# Designing a minibinder against a Suppressor of fused-like protein

A lone arginine stands out among the acidic and nonpolar residues of this binding site. It belongs to a Suppressor of fused-like domain-containing protein from Bacteroidota, the target of an 88-residue helical minibinder.

Target sequence: MELIKHIEKYLGVITKGESISHEKDQKFLFAKFRDLPIENVTTYTSLGLSNHVLAIKDDKNVRIEILFSIYTEQESERVTDLLFYVANKIIDKHKFPLRGQIIDIPESILEDSSLTSLYVSIPVFFDENFAVLKGTNPDTVFAWLFPIYKEEKDFIVKHGWSKFEDILENGECDFWDLNRENIDL

Starting binder: GLEEFENIDLGDDIDDDLLSEEESLELFKKRMKKLKDVLTSKAEEVIKEEGVTDPKEKLKIYHKYYKIYATLAFRVDRNQKPPRKILD

Here is the predicted structure of the unmutated complex.
């Protein structure tokens, strides 16, 4: 209820043609927004993943919705399959990986891509009030997930996510391109 | 690369340790708005200086600076005090 109003306030109106469901998975949906945050980018937002209370560190809990953004020309059914895989993995583990952590994905889902994981980030492209929906118990947090390569994952594991984010400032990571090159580490 | 953005006034001389969580969020919002405005202006300056007229080429420039915005936003968030805590 309040979830839809929050998303529509900051991202845009959800139309029937822009909602995505799997036939075999009716626990939640994805909303799709074209030209958001900028022209020729498509952003997907989960709707209802936050019905699940997830554990995080220090004996705290959170509710989560996820965002994923790609160039519009790269939309595909496989991207949709990936998003449902990730959301179900989060539900099944009853835990949410915090910012800087990594969600592994099966290579077979993105057949033509060498990307192996999703980096858990914050939704910096959108209004800062979007990131947290107050009034749910616990609060609902929106997380931006973007794809990374094995070498980038290995770097994060070895050197930490803060160092990884410093390297992103070199401008080599095209967050929206599923076919991007590895960044220099 | 990023040296041209070192002069952006993000309120770095504010004593963040004294801020409530609500005040910290408001400061973060100010920093993000300033950062986005500066980077949008830089994109427009490059378009003008290089004489780019093709809309697709303009969009590539806007895309570039918007991605730079995101990486700088990550750093501003990491350095914010008190931390926002919800995403860390």

All structures here are computed, and so are the binding outcomes drawn from them; none is measured. Each round makes substitutions in the best binder so far, the parent, and is compared with it. At the start, binder helix 3 supplies most of the interface, including contacts with that arginine, target R99.

## Round 1

Is F74Y+R75Y positive, negative or null for predicted affinity?

Result: Strongly negative, most likely. In the parent, helix 3 sets F74 among target V124, W144, L168 and F175, while binder R75 forms a salt bridge with target E169. The variant has no reliable docked structure. A hydroxyl in a largely nonpolar pocket or the lost charge could be responsible.

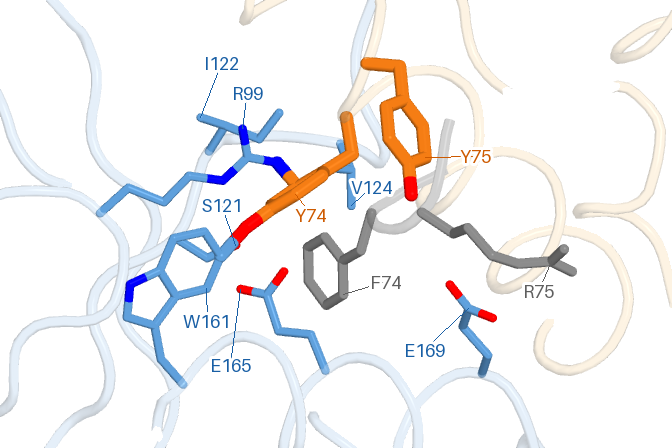
F74Y+R75Y near target R99, V124, E165 and E169, with old side chains gray, new ones orange and target residues blue. Each close-up shows one of several predicted models, with close polar atoms joined by dashes; the text goes by what most predictions agree on, which may be fewer bonds.

## Round 2

Does A73Y+F74Y affect how the binder is predicted to bind?

Result: It seems to: binding weakens sharply. The small binder A73 rests against target V124, beside the pocket holding binder F74. Again the variant cannot be placed with confidence. F74Y is common to both rounds, which casts suspicion on it without isolating it.

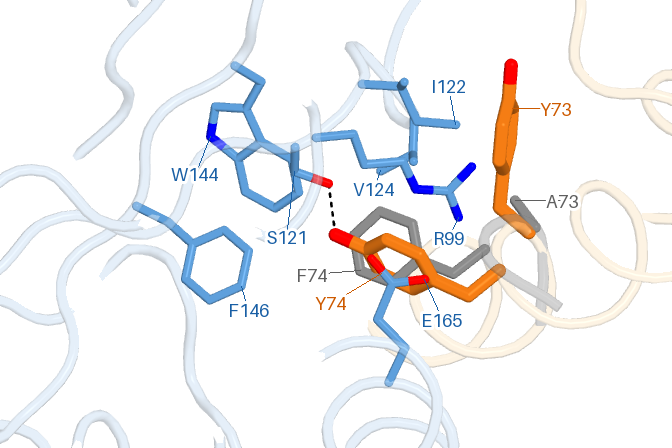
A73Y+F74Y near target V124, W144 and F146.

## Round 3

In what direction, if any, would K36E+D77N move predicted binding?

Result: Upward, and this becomes the parent. On helix 3, binder D77 gives up a salt bridge with target R99, and the neutral N77 hydrogen-bonds to the backbone of target V124. On helix 2, K36 only grazed target F125, whereas E36 lies against target I38, though near the like-charged E39.

The whole binder shifts: its F28 leaves target E128, and its E21 gains a salt bridge with target K9. The benefit may lie in this new seating.

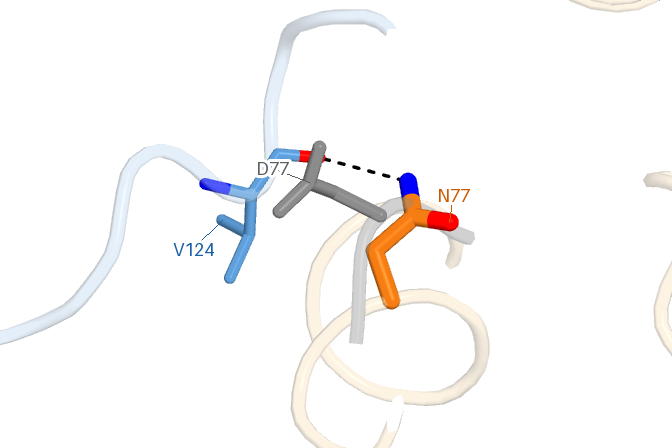
D77N beside target V124, with the old binder laid onto the new pose.

## Round 4

How does K67N+A73M+P82H rate for predicted affinity?

Result: Null, most likely, so the parent stays. Binder N67 keeps the lysine's contact with target D174 and trades target C173 for a hydrogen bond to the G171 backbone. Binder M73 still meets target F125, and H82, on helix 4, still meets target E128. Largely unchanged partners fit the unchanged outcome.

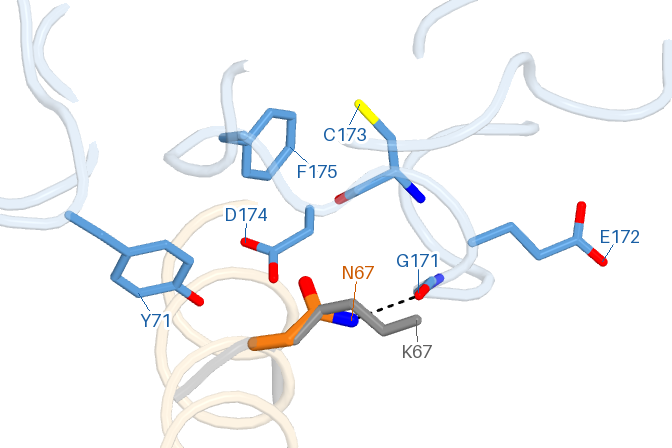
K67N near target G171, C173 and D174.

## Round 5

Is F28M+E36R+R78P expected to affect binding?

Result: Yes, binding appears to weaken greatly, and no dependable pose emerges. In the parent, binder F28 lies across target F125, F126 and D127, binder E36 touches target I38, and binder R78 pairs with target E165, D166 and E169. Proline removes that charge and may distort helix 3, though the other substitutions could contribute.

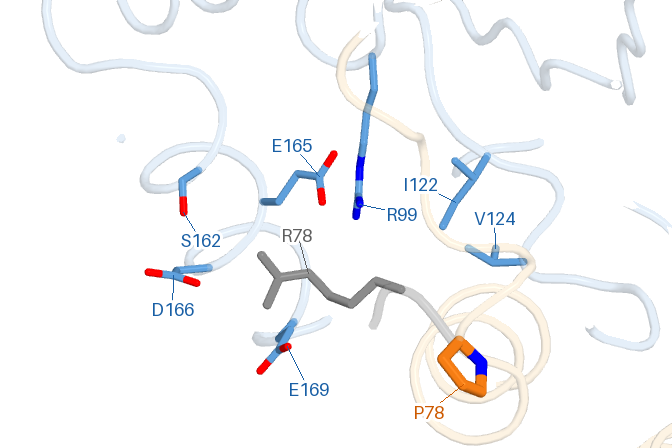
R78P near target E165, D166 and E169, with the variant laid onto the parent's pose.

## Round 6

Which way, if any, does E21T+A73S move modelled binding?

Result: Neither way; it stays put, as does the parent. Binder T21 replaces the salt bridge to target K9 with a hydrogen bond and still touches target N129. Binder S73 keeps its contact with target F125. A polar partner for K9 may be enough, even without a charge.

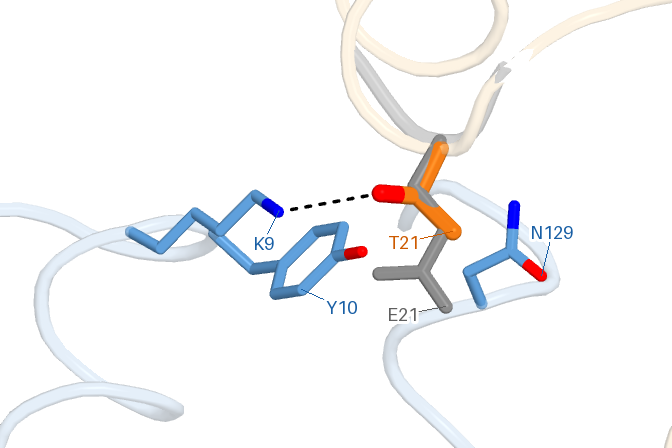
E21T near target K9, Y10 and N129.

## Round 7

Is E21M+R75W positive, negative or null for computed affinity?

Result: Very negative, most likely, with no trustworthy placement on the target. Methionine cannot reproduce the polar link from binder E21 to target K9. Tryptophan puts a bulky ring where binder R75 hydrogen-bonds to the backbone of target E169. Either could explain the drop.

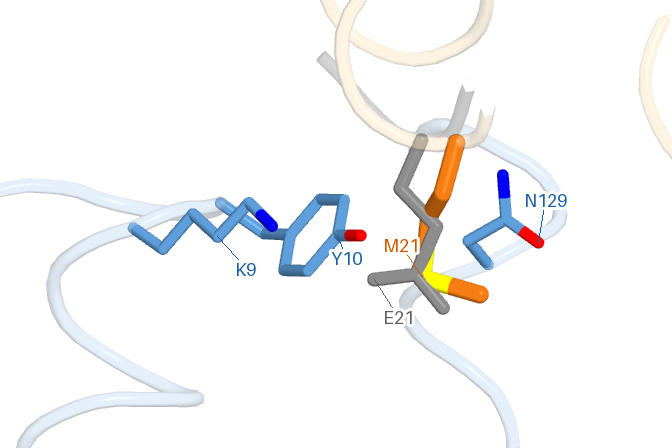
E21M near target K9, Y10 and N129, with the variant laid onto the parent's pose.

## Round 8

Does F28L+E36Q+L87W change predicted binding?

Result: It seems to: binding weakens. Binder L28 keeps target D127 but loses F125 and F126, while binder Q36 stays on target I38. On helix 4, W87 reaches beyond the leucine's partner, target I122, to R99, V141, F142 and A143. More contact there does not rescue the design, perhaps because the ring at binder position 28 matters more.

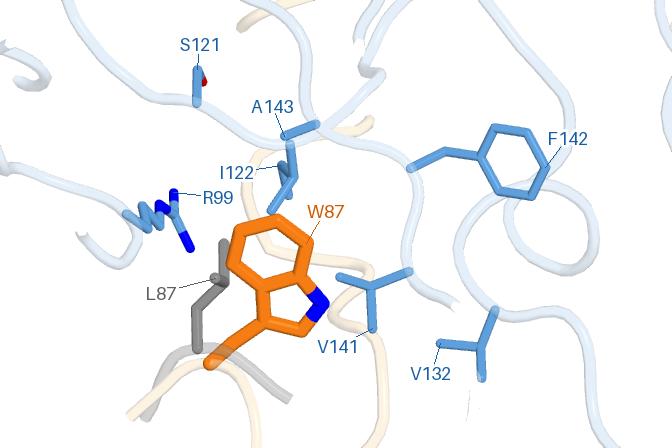
L87W near target R99, I122, V141 and A143.

## Round 9

In what direction, if any, would Y69F+L87H move computed binding?

Result: No direction, so the parent stands. Binder F69 meets target P37, I38 and W176 just as the tyrosine does, suggesting that the hydroxyl is dispensable. Binder H87 exchanges target I122 for R99 at no evident cost.

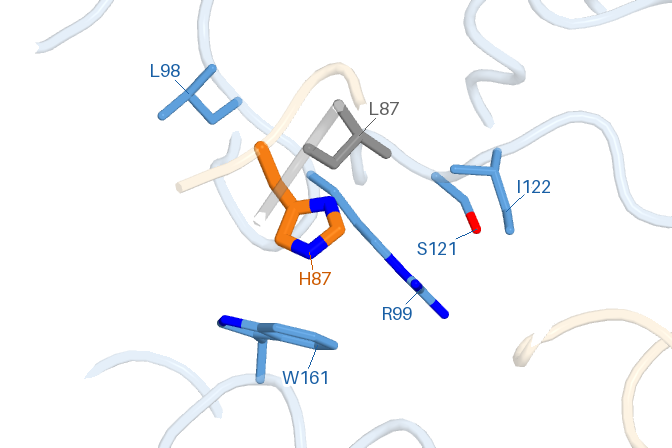
L87H near target R99 and I122.

## Round 10

How does L25Y+E36D+P82K rate for predicted affinity?

Result: Positive, most likely, and it becomes the parent. On helix 2, Y25 keeps the leucine's contacts with target Y10 and D127 and adds a hydrogen bond to the target K9 backbone. Binder D36 stays on target I38, no longer close to the like-charged E39.

Where binder P82 simply touched target E128, K82 hydrogen-bonds to it through the backbone and also bonds to target N129. Binder Q80 and K81 gain hydrogen bonds to target F126 and E128, respectively. These polar links plausibly help, but no single substitution can take the credit.

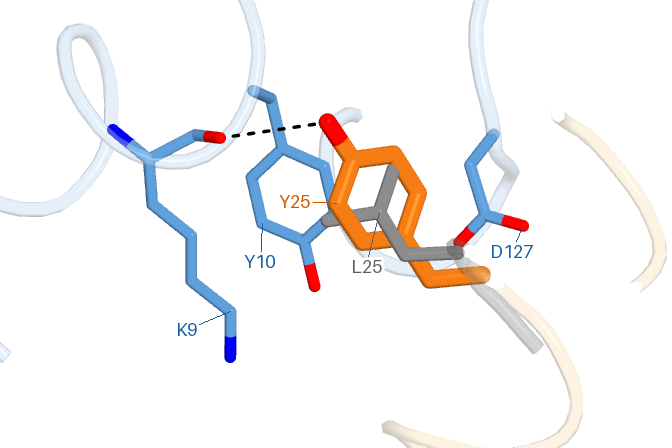
L25Y near target K9, Y10 and D127.

## Round 11

Would L2Y+R78E affect modelled binding?

Result: Apparently so: it becomes much weaker. On helix 1, Y2 settles against target N170, which the leucine only brushed. Binder E78 gains a salt bridge with target R99 but faces target E165 and E169, formerly the arginine's partners. Repulsion from this acidic helix probably outweighs the new pairing.

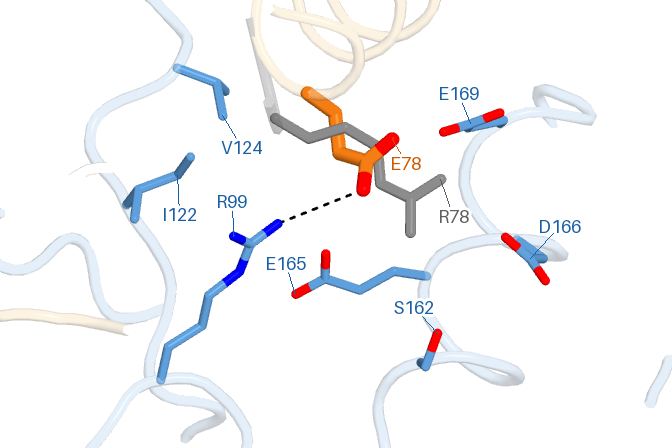
R78E near target R99, E165, D166 and E169.

## Round 12

Where, if anywhere, does E21P+F28L take predicted binding?

Result: Steeply downward. Binder E21 loses its bonds to target K9 and Y10, and binder F28 its hold on target F125, F126 and D127; neither replacement keeps a stable contact. Binder S24 also loses its hydrogen bonds, suggesting that this stretch of helix 2 comes loose.

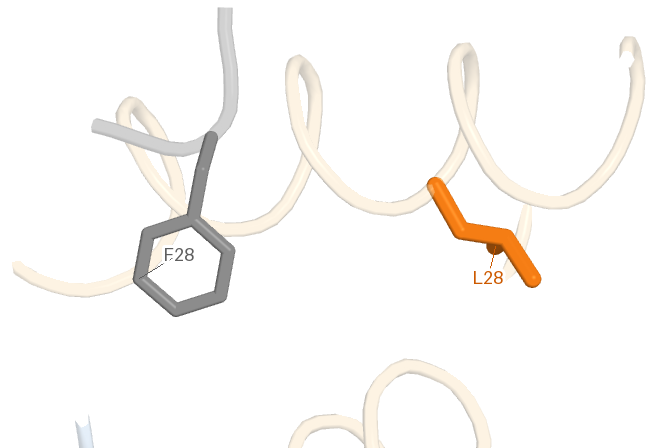
F28L with the old binder laid onto the new pose and no target residue near enough to draw.

## Round 13

Is F28A+R78I positive, negative or null for modelled affinity?

Result: Heavily negative, most likely. Binder A28 makes no lasting contact in place of the ring. Binder I78 touches target R99, I122, V124 and E165 but cannot form the arginine's salt bridges. Nonpolar contact seems to be poor compensation for these losses.

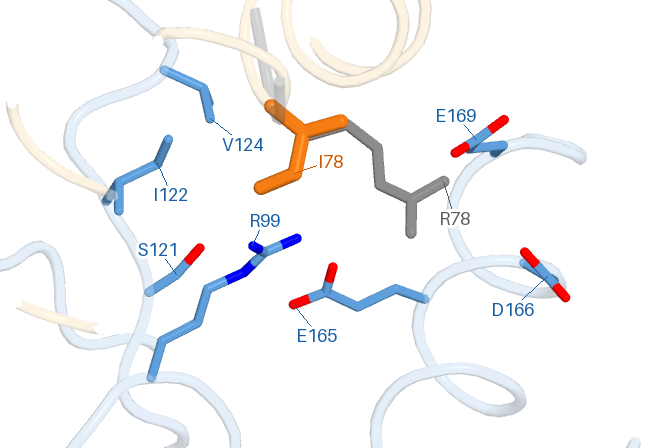
R78I near target R99, I122, V124 and E165.

## Round 14

Does Y69P+R78G+K82S alter predicted binding?

Result: It seems to: binding falls a long way. Binder P69 keeps target I38 but loses W176. Binder G78 retains only its backbone hydrogen bond to target R99, and binder S82 loses the lysine's bonds to target E128 and N129. Proline and glycine may also destabilize helix 3.

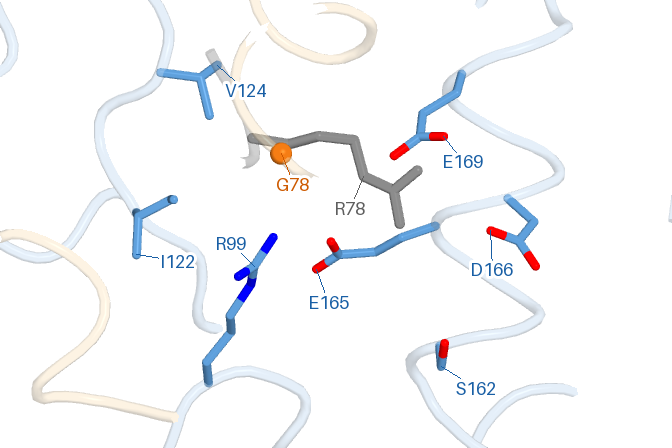
R78G near target R99, E165, D166 and E169.

## Round 15

In what direction, if any, would E21F+E22F+A73F move computed binding?

Result: Far downward. Binder F73 still meets target F125, but neither F21 nor F22 on helix 2 holds the target steadily. Binder E22 was only marginally in contact, so losing the bonds from E21 to target K9 and Y10 is a likelier cause, though crowding at binder position 73 remains possible.

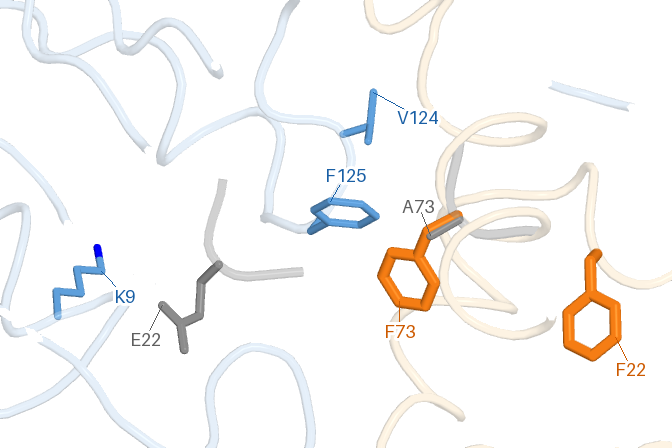
A73F and E22F near target K9, V124 and F125.

## Round 16

How does H63R+R78F rate for predicted affinity?

Result: Negative, most likely. On helix 3, R63 stays against target Y71 and turns the histidine's hydrogen bond with target E73 into a salt bridge. Binder F78 keeps only the backbone bond to target R99. The new charge pair apparently cannot make up for those lost at target E165, D166 and E169.

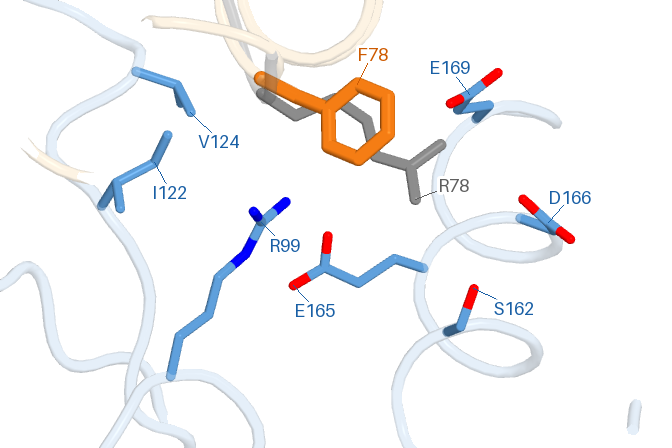
R78F near target R99, E165, D166 and E169.

## The overall best design

The round 10 design is best, carrying L25Y+K36D+D77N+P82K relative to the start. Its interface is modelled with confidence, and it is predicted to bind far better than the starting binder.

Final binder: GLEEFENIDLGDDIDDDLLSEEESYELFKKRMKKLDDVLTSKAEEVIKEEGVTDPKEKLKIYHKYYKIYATLAFRVNRNQKKPRKILD

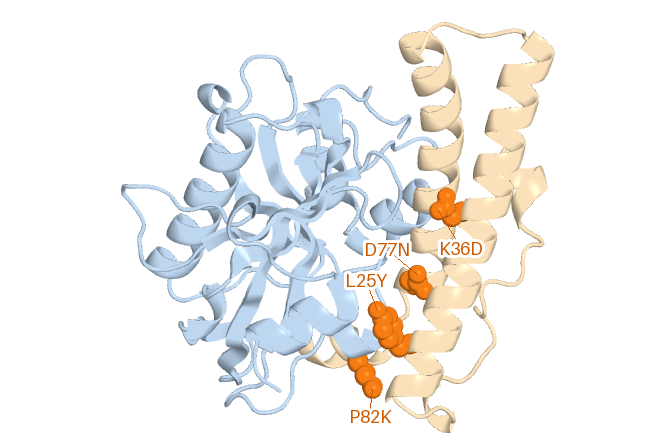
The whole final complex, with the target pale blue, the binder pale orange and side chains that differ from the start as orange spheres.

## What this target wants

Substitutions always came in groups, so preferences at single positions are inferences. On helix 3, the predictions favor phenylalanine at binder position 74, against target V124, W144, L168 and F175, and arginines at 75 and 78, facing the acidic helix around target E169. Every variant replacing any of these fares worse.

On helix 2, they favor phenylalanine at binder position 28, against target F125 to D127, and a polar partner for target K9 at 21, either glutamate or threonine. The improved designs bring in hydrogen bonders at binder positions 25 (tyrosine), 77 (asparagine) and 82 (lysine), along with an acid at 36.

There appears to be room for binder N67, F69, M73 or S73, and H87. The predictions argue against tyrosine at binder position 74, aromatic rings at 73 or 75, nonpolar residues at 21, loss of the ring at 28, proline or glycine in helix 3, and loss of the positive charge at 78.